Engineer: How does an antibody grip a helical surface where greasy side chains sit right beside charged ones? That is the problem posed by this site on a PqqD family protein from Desulfosporosinus.

The target is: MTFKIKLKTGFFKTQPYDLILGKGQIILTPLEDNYDRCLVINGEDLQAIWIIIRNVSAELEIMTATNSYIASFTDHTYLEEVSIVLAKEFGRKVILQDEF

The starting Fv is: VH: EVKLVESGGGLVQPGGSLKLSCAASGITFDESSMSWVRQTPEKRLEWVAYILFVFGFKYYPDTVKGRFTISRDNAKNSLYLQMSSLRSEDTAMYYCARAYFDEDYGLFMDVWGAGTTVTVSS VL: DIQMTQSPSSLSASLGGKVTITCKASQDIDNYLAWYQHKPGKGPRLLIQYASTLQPDIPSRFTGSGSGRDYSFSISNLEPEDIAIYYCLQRKNYRTFGGGTQLEIK

In silico complex, binder last:
């Protein structure tokens, strides 16, 4: 399944990406033609995925041994589907975090 | 066959509290996302609560947020709606509904109960 | 919130006829739209999901179409059992019902 997100690419910078979930993988594909790379995260390299619910938005923090990626949604549009797919694909690596 | 039966409705004064129950049968309840939807006296349908079957995510519209709490007991195949600080505009027929996940189409409420009536008046 | 404008609010038609009900969303909902039938004393019944996908055991005389913001629902070969209130529902973002359409058969 594919979801439209904003990926944190700098301290105060986000860029539009496609988040693709399936086949035990997380794929982050840039939507802008600006030479940003496609990122492929295999489930075996994944340490955790944090689902962080905010008042009007939601975030995913995707953690590997070497990197952390923060993807955000402008509203809760995909949260239900993303949560189900993450649970099916990655199981116990997915953690809900209450904000505050 | 999937069957949902609501109970716990009644007459309550403004500011009061009431707990609705929904008993489910014929489904894999712990794999079902659940909703409460109400029909007002004006025949409008309003979604009032949703609980996802993974992680127990709960969602409410602003009209009931902070006053209503959805919960589930998977061991009892039961869904609940705790209502507090009730107002006259909460008067409605309350339905529980099951949503199944379709990988192509997402989550739609496909099975509903017959409803339970809540009347909030002085 | 995404608002749904459903038209008409009521309609009357003859047995064996055809009726069409429309819903317009305040923004694109990408076919995340369902149609429900509601009769007194019963819960709503899902007829159509994802704008056009007919549910199991629903007769093919019920149809749905549309995309973007504009959606239509039709019943052909009207039967007495079709007397009900019909609602659209969007679930692109949260859930919002249309105002409903009361169908009468004369």
């Amino acid at each position: 399944m594919t979801f439209k997100i904003k990926l944190k690419t700098g301290f105060f910078k986000t860029q539009p990406y496609d988040l693709i979930l399936g086949k035990g993988q997380i794929i982050l594909t840039p939507l802008e033609d600006n030479y940003d790379r496609c990122l492929v995260i295999n489930g075996e390299d994944l340490q955790a995925i944090w689902i962080i619910i905010r008042n009007v938005s939601a975030e995913l923090e995707i953690m590997t041994a070497t990197n952390s990626y923060i993807a955000s949604f402008t509203d809760h549009t995909y949260l239900e589907e993303v949560s189900i797919v993450l649970a099916k694909e990655f199981g116990r690596k997915v953690i809900l975090q209450d904000e505050f | 066959e999937v069957k949902l039966v609501e109970s716990g409705g009644g007459l309550v004064q403004p500011g009061g509290s009431l707990k609705l129950s929904c008993a489910a049968s014929g489904i894999t309840f712990d794999e079902s996302s659940m909703s409460w939807v109400r029909q007002t006296p004006e025949k409008r349908l309003e979604w009032v609560a949703y609980i996802l079957f993974v992680f127990g995510f709960k969602y409410y519209p602003d009209t009931v947020k902070g006053r209503f709490t959805i919960s589930r007991d998977n061991a009892k195949n039961s869904l609940y709606l705790q209502m507090s600080s009730l107002r006259s505009e909460d008067t409605a027929m309350y339905y529980c509904a099951r949503a199944y996940f379709d990988e192509d189409y997402g989550l739609f409420m496909d099975v509903w109960g017959a409803g339970t009536t809540v009347t909030v008046s002085s | 919130d995404i608002q749904m404008t459903q038209s008409p609010s009521s309609l009357s038609a003859s047995l064996g006829g055809k009726v069409t009900i429309t819903c317009k969303a305040s923004q694109d909902i990408d076919n995340y739209l369902a149609w429900y039938q509601h009769k007194p004393g019963k819960g709503p019944r899902l007829l159509i999901q994802y704008a056009s996908t007919l549910q199991p055991d629903i007769p093919s005389r019920f149809t749905g179409s549309g995309s973007g913001r504009d959606y239509s629902f039709s019943i052909s070969n009207l039967e007495p059992e079709d007397i009900a209130i019909y609602y659209c529902l969007q679930r692109k973002n949260y859930r919002t019902f249309g105002g409903g359409t009361q169908l009468e058969i004369k």

Analyst: It must cover hydrophobic surface without burying unpaired charges. All structures and outcomes here are computed, not measured. Numbering is sequential along each chain, and antibody residues are marked heavy or light.

Initially, heavy CDR-H2 and CDR-H3 surround target I84, while heavy F55 and F57 reach the neighbouring strands. In CDR-L3, light R91 and R95 form salt bridges with target E81 and E80, respectively.

Engineer: What happens with heavy L52F and light Y94L?

Analyst: The variant ranks worse. The larger CDR-H2 residue keeps target E80 and I84 and adds S83, but light L94 cannot make tyrosine's hydrogen bond to target H76. New hydrogen bonds elsewhere apparently do not compensate.

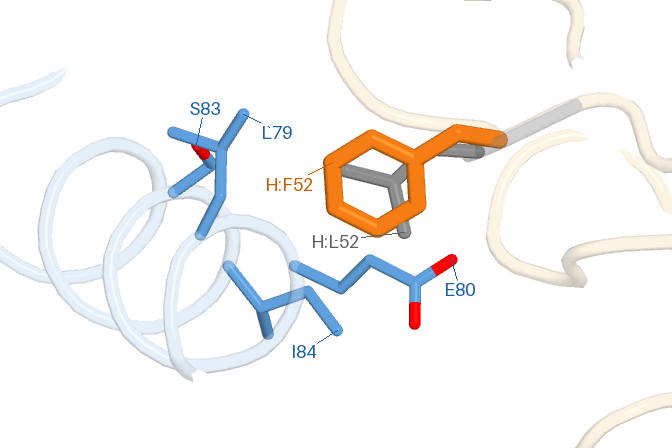
Heavy L52F, with the old side chain gray, the new one orange, and target L79, E80, S83 and I84 blue. Throughout, dashed lines are the polar contacts of just the one model drawn; the text follows the consensus of the predictions, so the two can differ.

Engineer: And heavy F53Y with light N93Q?

Analyst: Computed binding is essentially unchanged, so the start remains the running best. Either ring rests on target I84, and either amide only grazes the loop around target T77.

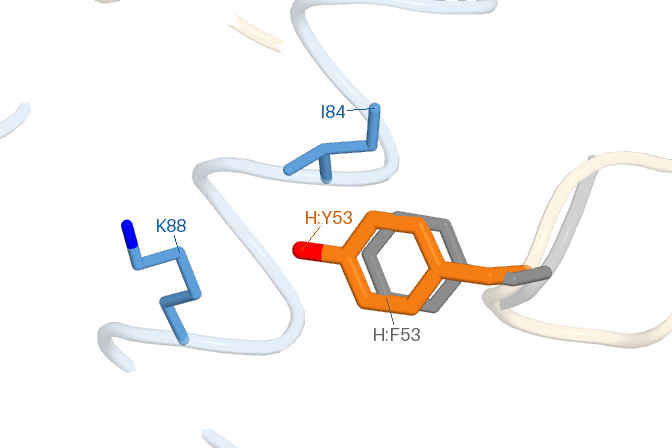
Heavy F53Y beside target I84 and K88.

Engineer: What about heavy F101M with light R95K?

Analyst: Computed binding goes down. Lysine preserves the salt bridge to target E80, while methionine in CDR-H3 keeps target M1, E81 and I84 but loses V85. A flexible chain may cover this helix less well than a ring.

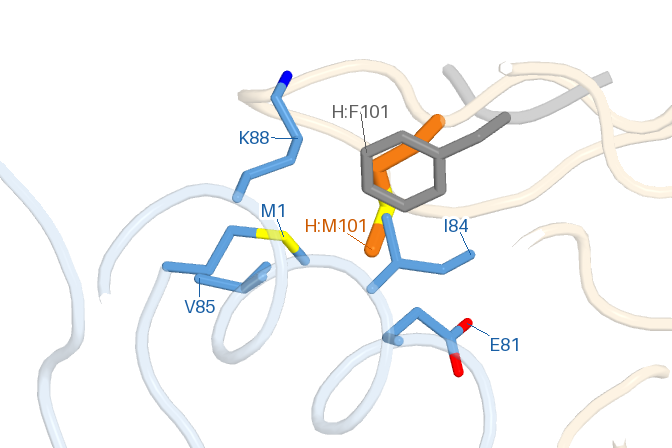
Heavy F101M with target M1, E81, I84 and V85.

Engineer: Heavy L107Y and light R95Y?

Analyst: This variant is far less likely to bind, by the model, and has no reliable placement. Tyrosine may crowd the spot where heavy L107 meets target E80 and I84, and light Y95 lacks the charge that pairs with target E80.

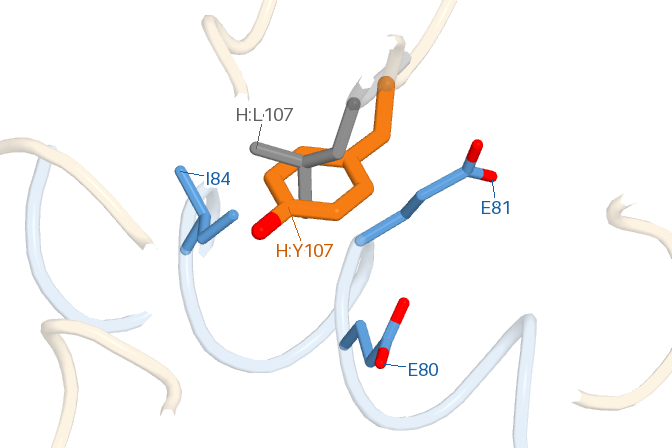
Heavy L107Y near target E80, E81 and I84.

Engineer: How do heavy F53L, heavy F55G and light K92G fare?

Analyst: They rank far worse, leaving the complex uncertain. Glycine removes the heavy F55 ring lying against target I51, S83, A87 and V94. That is a plausible cause, but the other mutations also alter residues touching target I84 and T77.

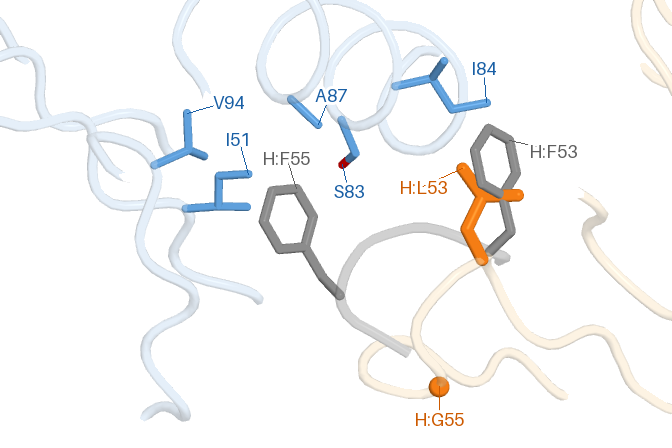
Heavy F55G and F53L, laid onto the earlier pose, with target I51, S83, I84, A87 and V94.

Engineer: Take heavy F55P, heavy G106D and light R95I.

Analyst: They are predicted to diminish binding, and the antibody sits differently. Proline only brushes target L96, and isoleucine loses the salt bridge to target E80. Heavy D106 finds no stable partner, whereas the glycine skims target E81.

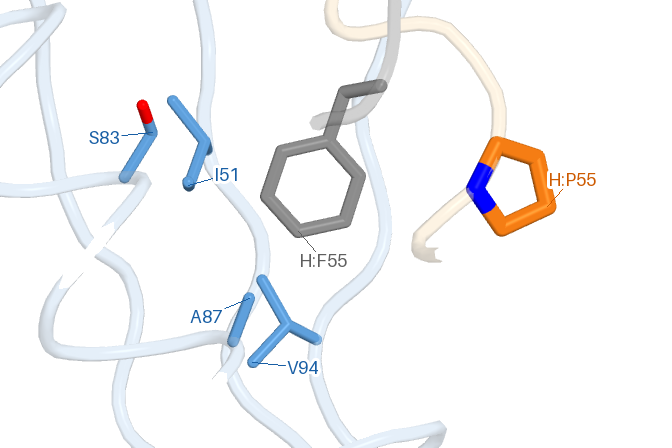
Heavy F55P with target I51, S83, A87 and V94.

Engineer: What about heavy E103K, light D30E and light K92I?

Analyst: Computed binding goes up, making this the running best. In CDR-L1, the longer light E30 reaches target K4 and hydrogen-bonds to target Y78, where aspartate has no lasting contact. Light I92 keeps target T77 and adds packing and a backbone hydrogen bond with target Y78. Heavy position 103 stays peripheral, so the light mutations seem the likelier contributors.

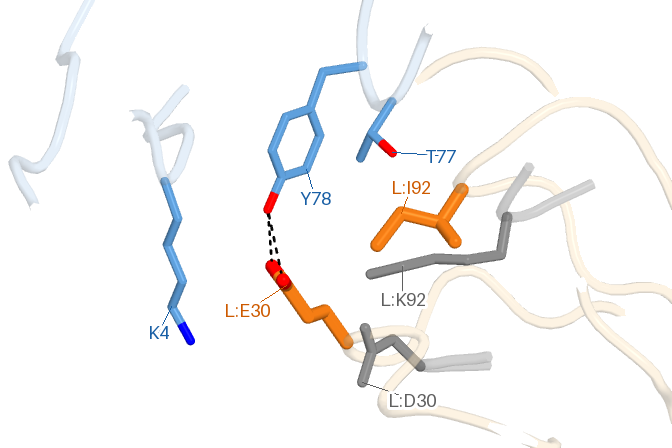
Light K92I and D30E beside target K4, T77 and Y78.

Engineer: From there, heavy F53I and light Y32A?

Analyst: Computed binding falls sharply, with no dependable pose. Both mutations remove rings, one from target I84 and the other from target Y78, so either loss could matter.

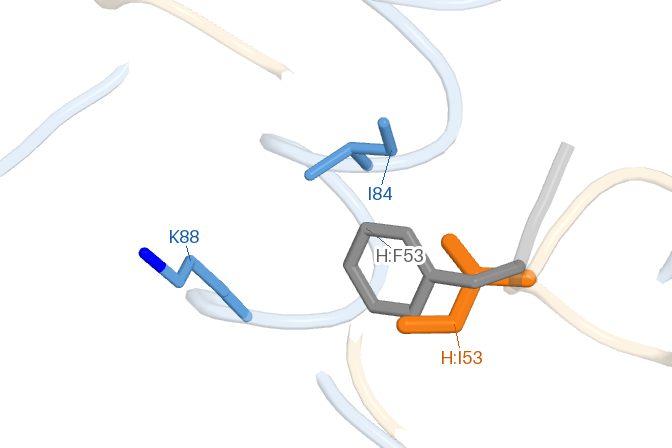
Heavy F53I near target I84 and K88.

Engineer: And heavy F53W with light I92N?

Analyst: That ranks far worse. Tryptophan keeps target I84 and adds K88, but asparagine gives up the packing and backbone bond with target Y78, and light E30 stops packing there too. This suggests that the target loop prefers a nonpolar neighbour.

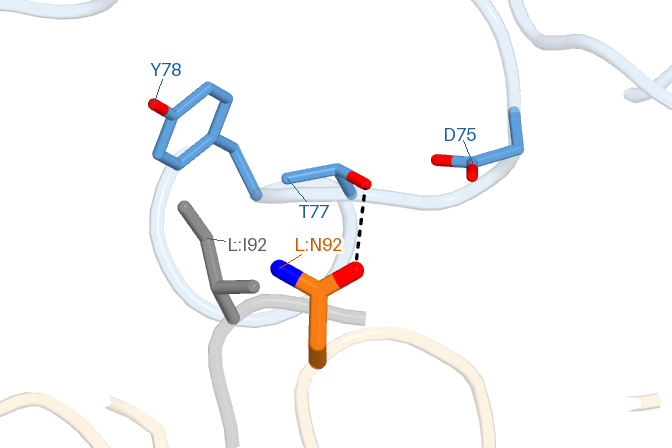
Light I92N with target D75, T77 and Y78.

Engineer: What do light R91K and Y94W do?

Analyst: They make the antibody much less likely to bind, by the model. No trustworthy pose emerges. Lysine may not reproduce arginine's pairing with target E81, and tryptophan replaces the hydrogen-bond partner of target H76 with a bulkier ring.

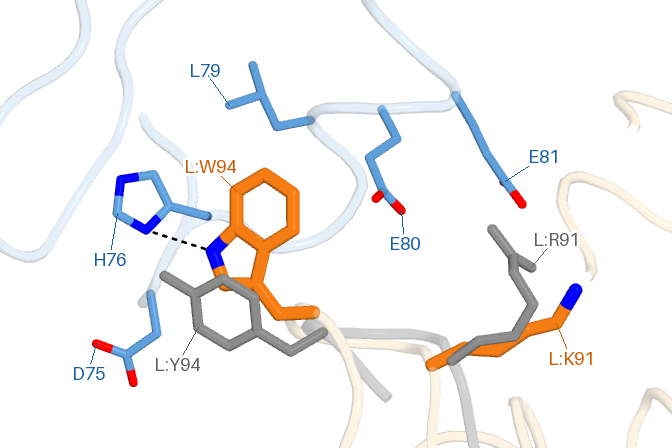
Light Y94W and R91K near target H76, E80 and E81.

Engineer: Heavy F55R together with heavy F57K?

Analyst: The pair is predicted to diminish binding greatly, and the docking is unresolved. The original rings cover a hydrophobic patch including target I51, I53, V94 and L96, where burying charges is probably costly.

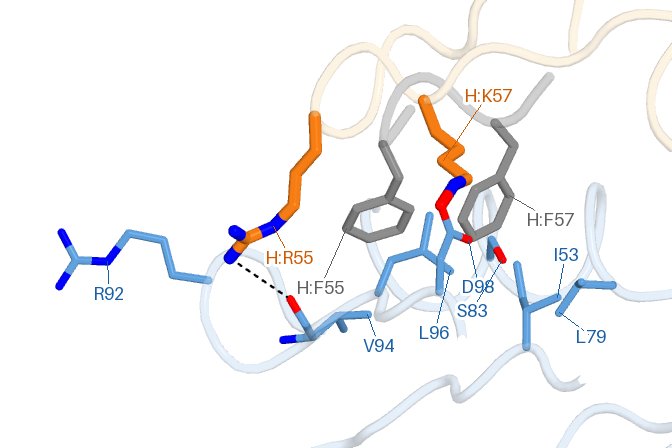
Heavy F55R and F57K with target I53, L79, V94 and L96.

Engineer: How about heavy F57S and light Y50D?

Analyst: This ranks better and becomes the running best. The contacts do not explain why. Serine gives up packing on target I53, L79 and L96, and light position 50, in CDR-L2, has no persistent contact before or after.

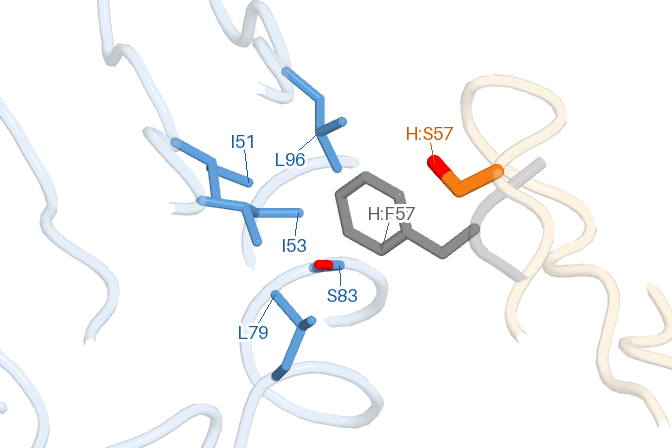
Heavy F57S beside target I53, L79 and L96.

Engineer: Then heavy F55W with heavy L107I?

Analyst: Computed binding drops. Both positions keep their target partners, although heavy V54 loses target I84. The altered shapes may fit less comfortably despite similar chemistry.

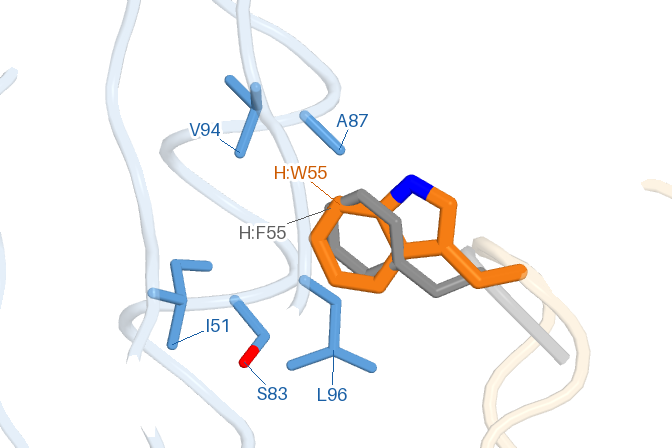
Heavy F55W among target I51, S83, A87, V94 and L96.

Engineer: What of heavy S33L, F53S and F101W?

Analyst: The variant ranks far worse and cannot be placed reliably. All three positions lie by target I84, with heavy S33 in CDR-H1 only just reaching it. Enlarging two and shrinking the third may spoil the fit around the helix.

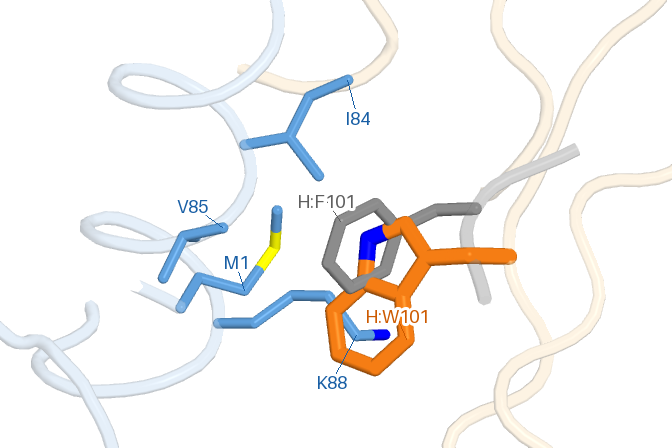
Heavy F101W, laid onto the earlier pose, with target M1, I84, V85 and K88.

Engineer: And heavy Y50T with heavy K103Y?

Analyst: They are predicted to boost binding greatly, and both carry forward. Where lysine merely grazes target M1, heavy Y103 lies against target K88 and E89 and hydrogen-bonds to the latter. Tyrosine suits such residues, offering a ring for their carbon chains and a hydroxyl for the carboxylate. Heavy T50 largely withdraws from target E80 while heavy L52 and Y59 gain contact there, so either mutation may contribute.

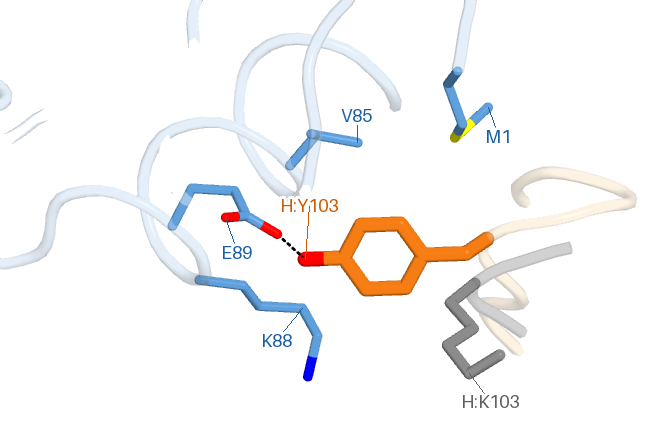
Heavy K103Y near target M1, V85, K88 and E89.

Engineer: What follows from heavy F55S and light R95Y?

Analyst: Computed binding goes down steeply, without a credible pose. Serine is probably too small and polar for the patch around target I51 and V94, and tyrosine cannot form the salt bridge to target E80.

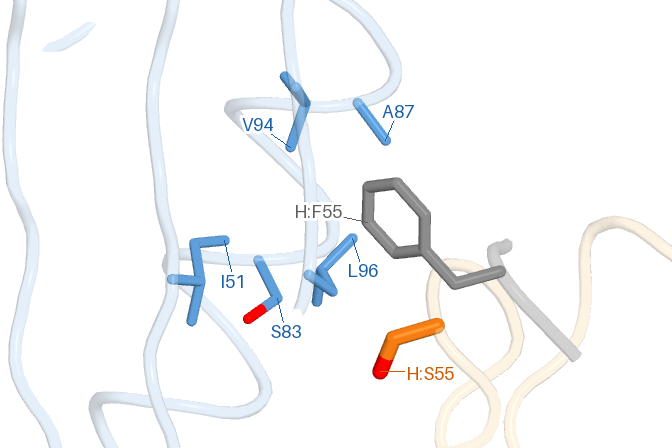
Heavy F55S with target I51, S83, A87, V94 and L96.

Engineer: Heavy V54I and light Y32F?

Analyst: That variant is less likely to bind, by the model. Phenylalanine stays against target Y78 but lacks the hydroxyl that bonds to target E81. Isoleucine adds target S83, yet may nudge its neighbours, since heavy F55 loses target I51 and heavy Y103 loses packing on target E89.

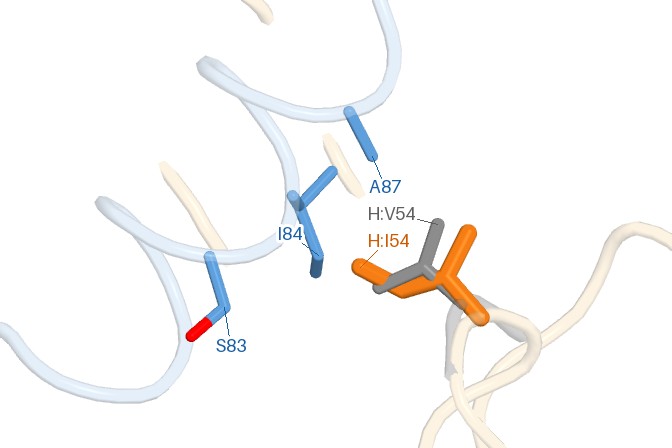
Heavy V54I beside target S83, I84 and A87.

Engineer: How about heavy F53L with heavy Y103E?

Analyst: It ranks worse. Leucine lets go of target I84, and glutamate loses tyrosine's contacts with target K88 and E89, perhaps repelled by the latter. The two effects cannot be separated.

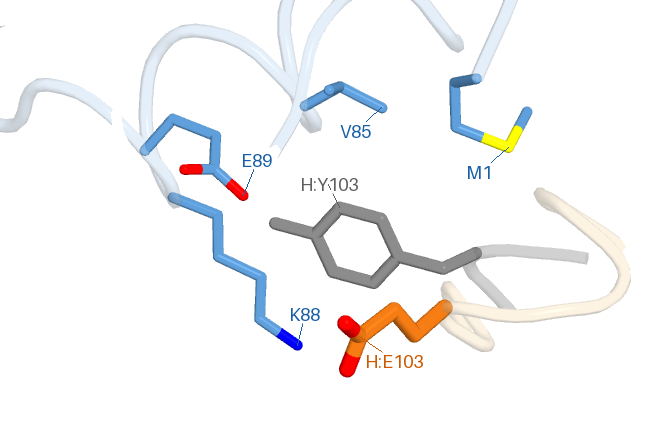
Heavy Y103E with target M1, V85, K88 and E89.

Engineer: Which design comes out best overall?

Analyst: The one carrying heavy Y50T, F57S and E103Y with light D30E, Y50D and K92I. It ranks far better than the start, and its interface is predicted with confidence.

Its sequence is: VH: EVKLVESGGGLVQPGGSLKLSCAASGITFDESSMSWVRQTPEKRLEWVATILFVFGSKYYPDTVKGRFTISRDNAKNSLYLQMSSLRSEDTAMYYCARAYFDYDYGLFMDVWGAGTTVTVSS VL: DIQMTQSPSSLSASLGGKVTITCKASQDIENYLAWYQHKPGKGPRLLIQDASTLQPDIPSRFTGSGSGRDYSFSISNLEPEDIAIYYCLQRINYRTFGGGTQLEIK

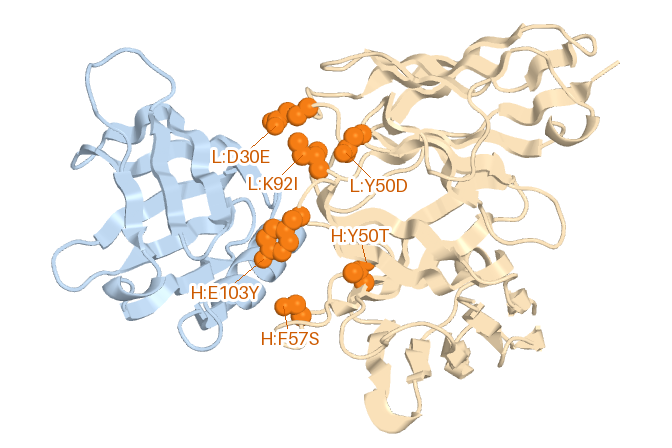
The final complex, with the target pale blue, the binder pale orange and side chains that differ from the start as orange spheres.

Engineer: So what does this target want from a binder?

Analyst: The predictions favor a hydrophobic centre with matched polar partners around it, though grouped mutations make each preference an inference. Heavy F55 covers the patch by target I51 and V94, while heavy L52, F53, V54, F101 and L107 enclose target I84. Light R91 and Y32 answer target E81, and light R95 pairs with target E80. At the edges, the predictions favor tyrosine at heavy 103 for target K88 and E89, light E30 and nonpolar light I92 for target Y78, and light Y94 for target H76. Heavy positions 50 and 57 can be small and polar.

They argue against small or charged residues at heavy 55, extra bulk at heavy 101 or 107, and removing the charges and hydroxyls that meet the target's glutamates.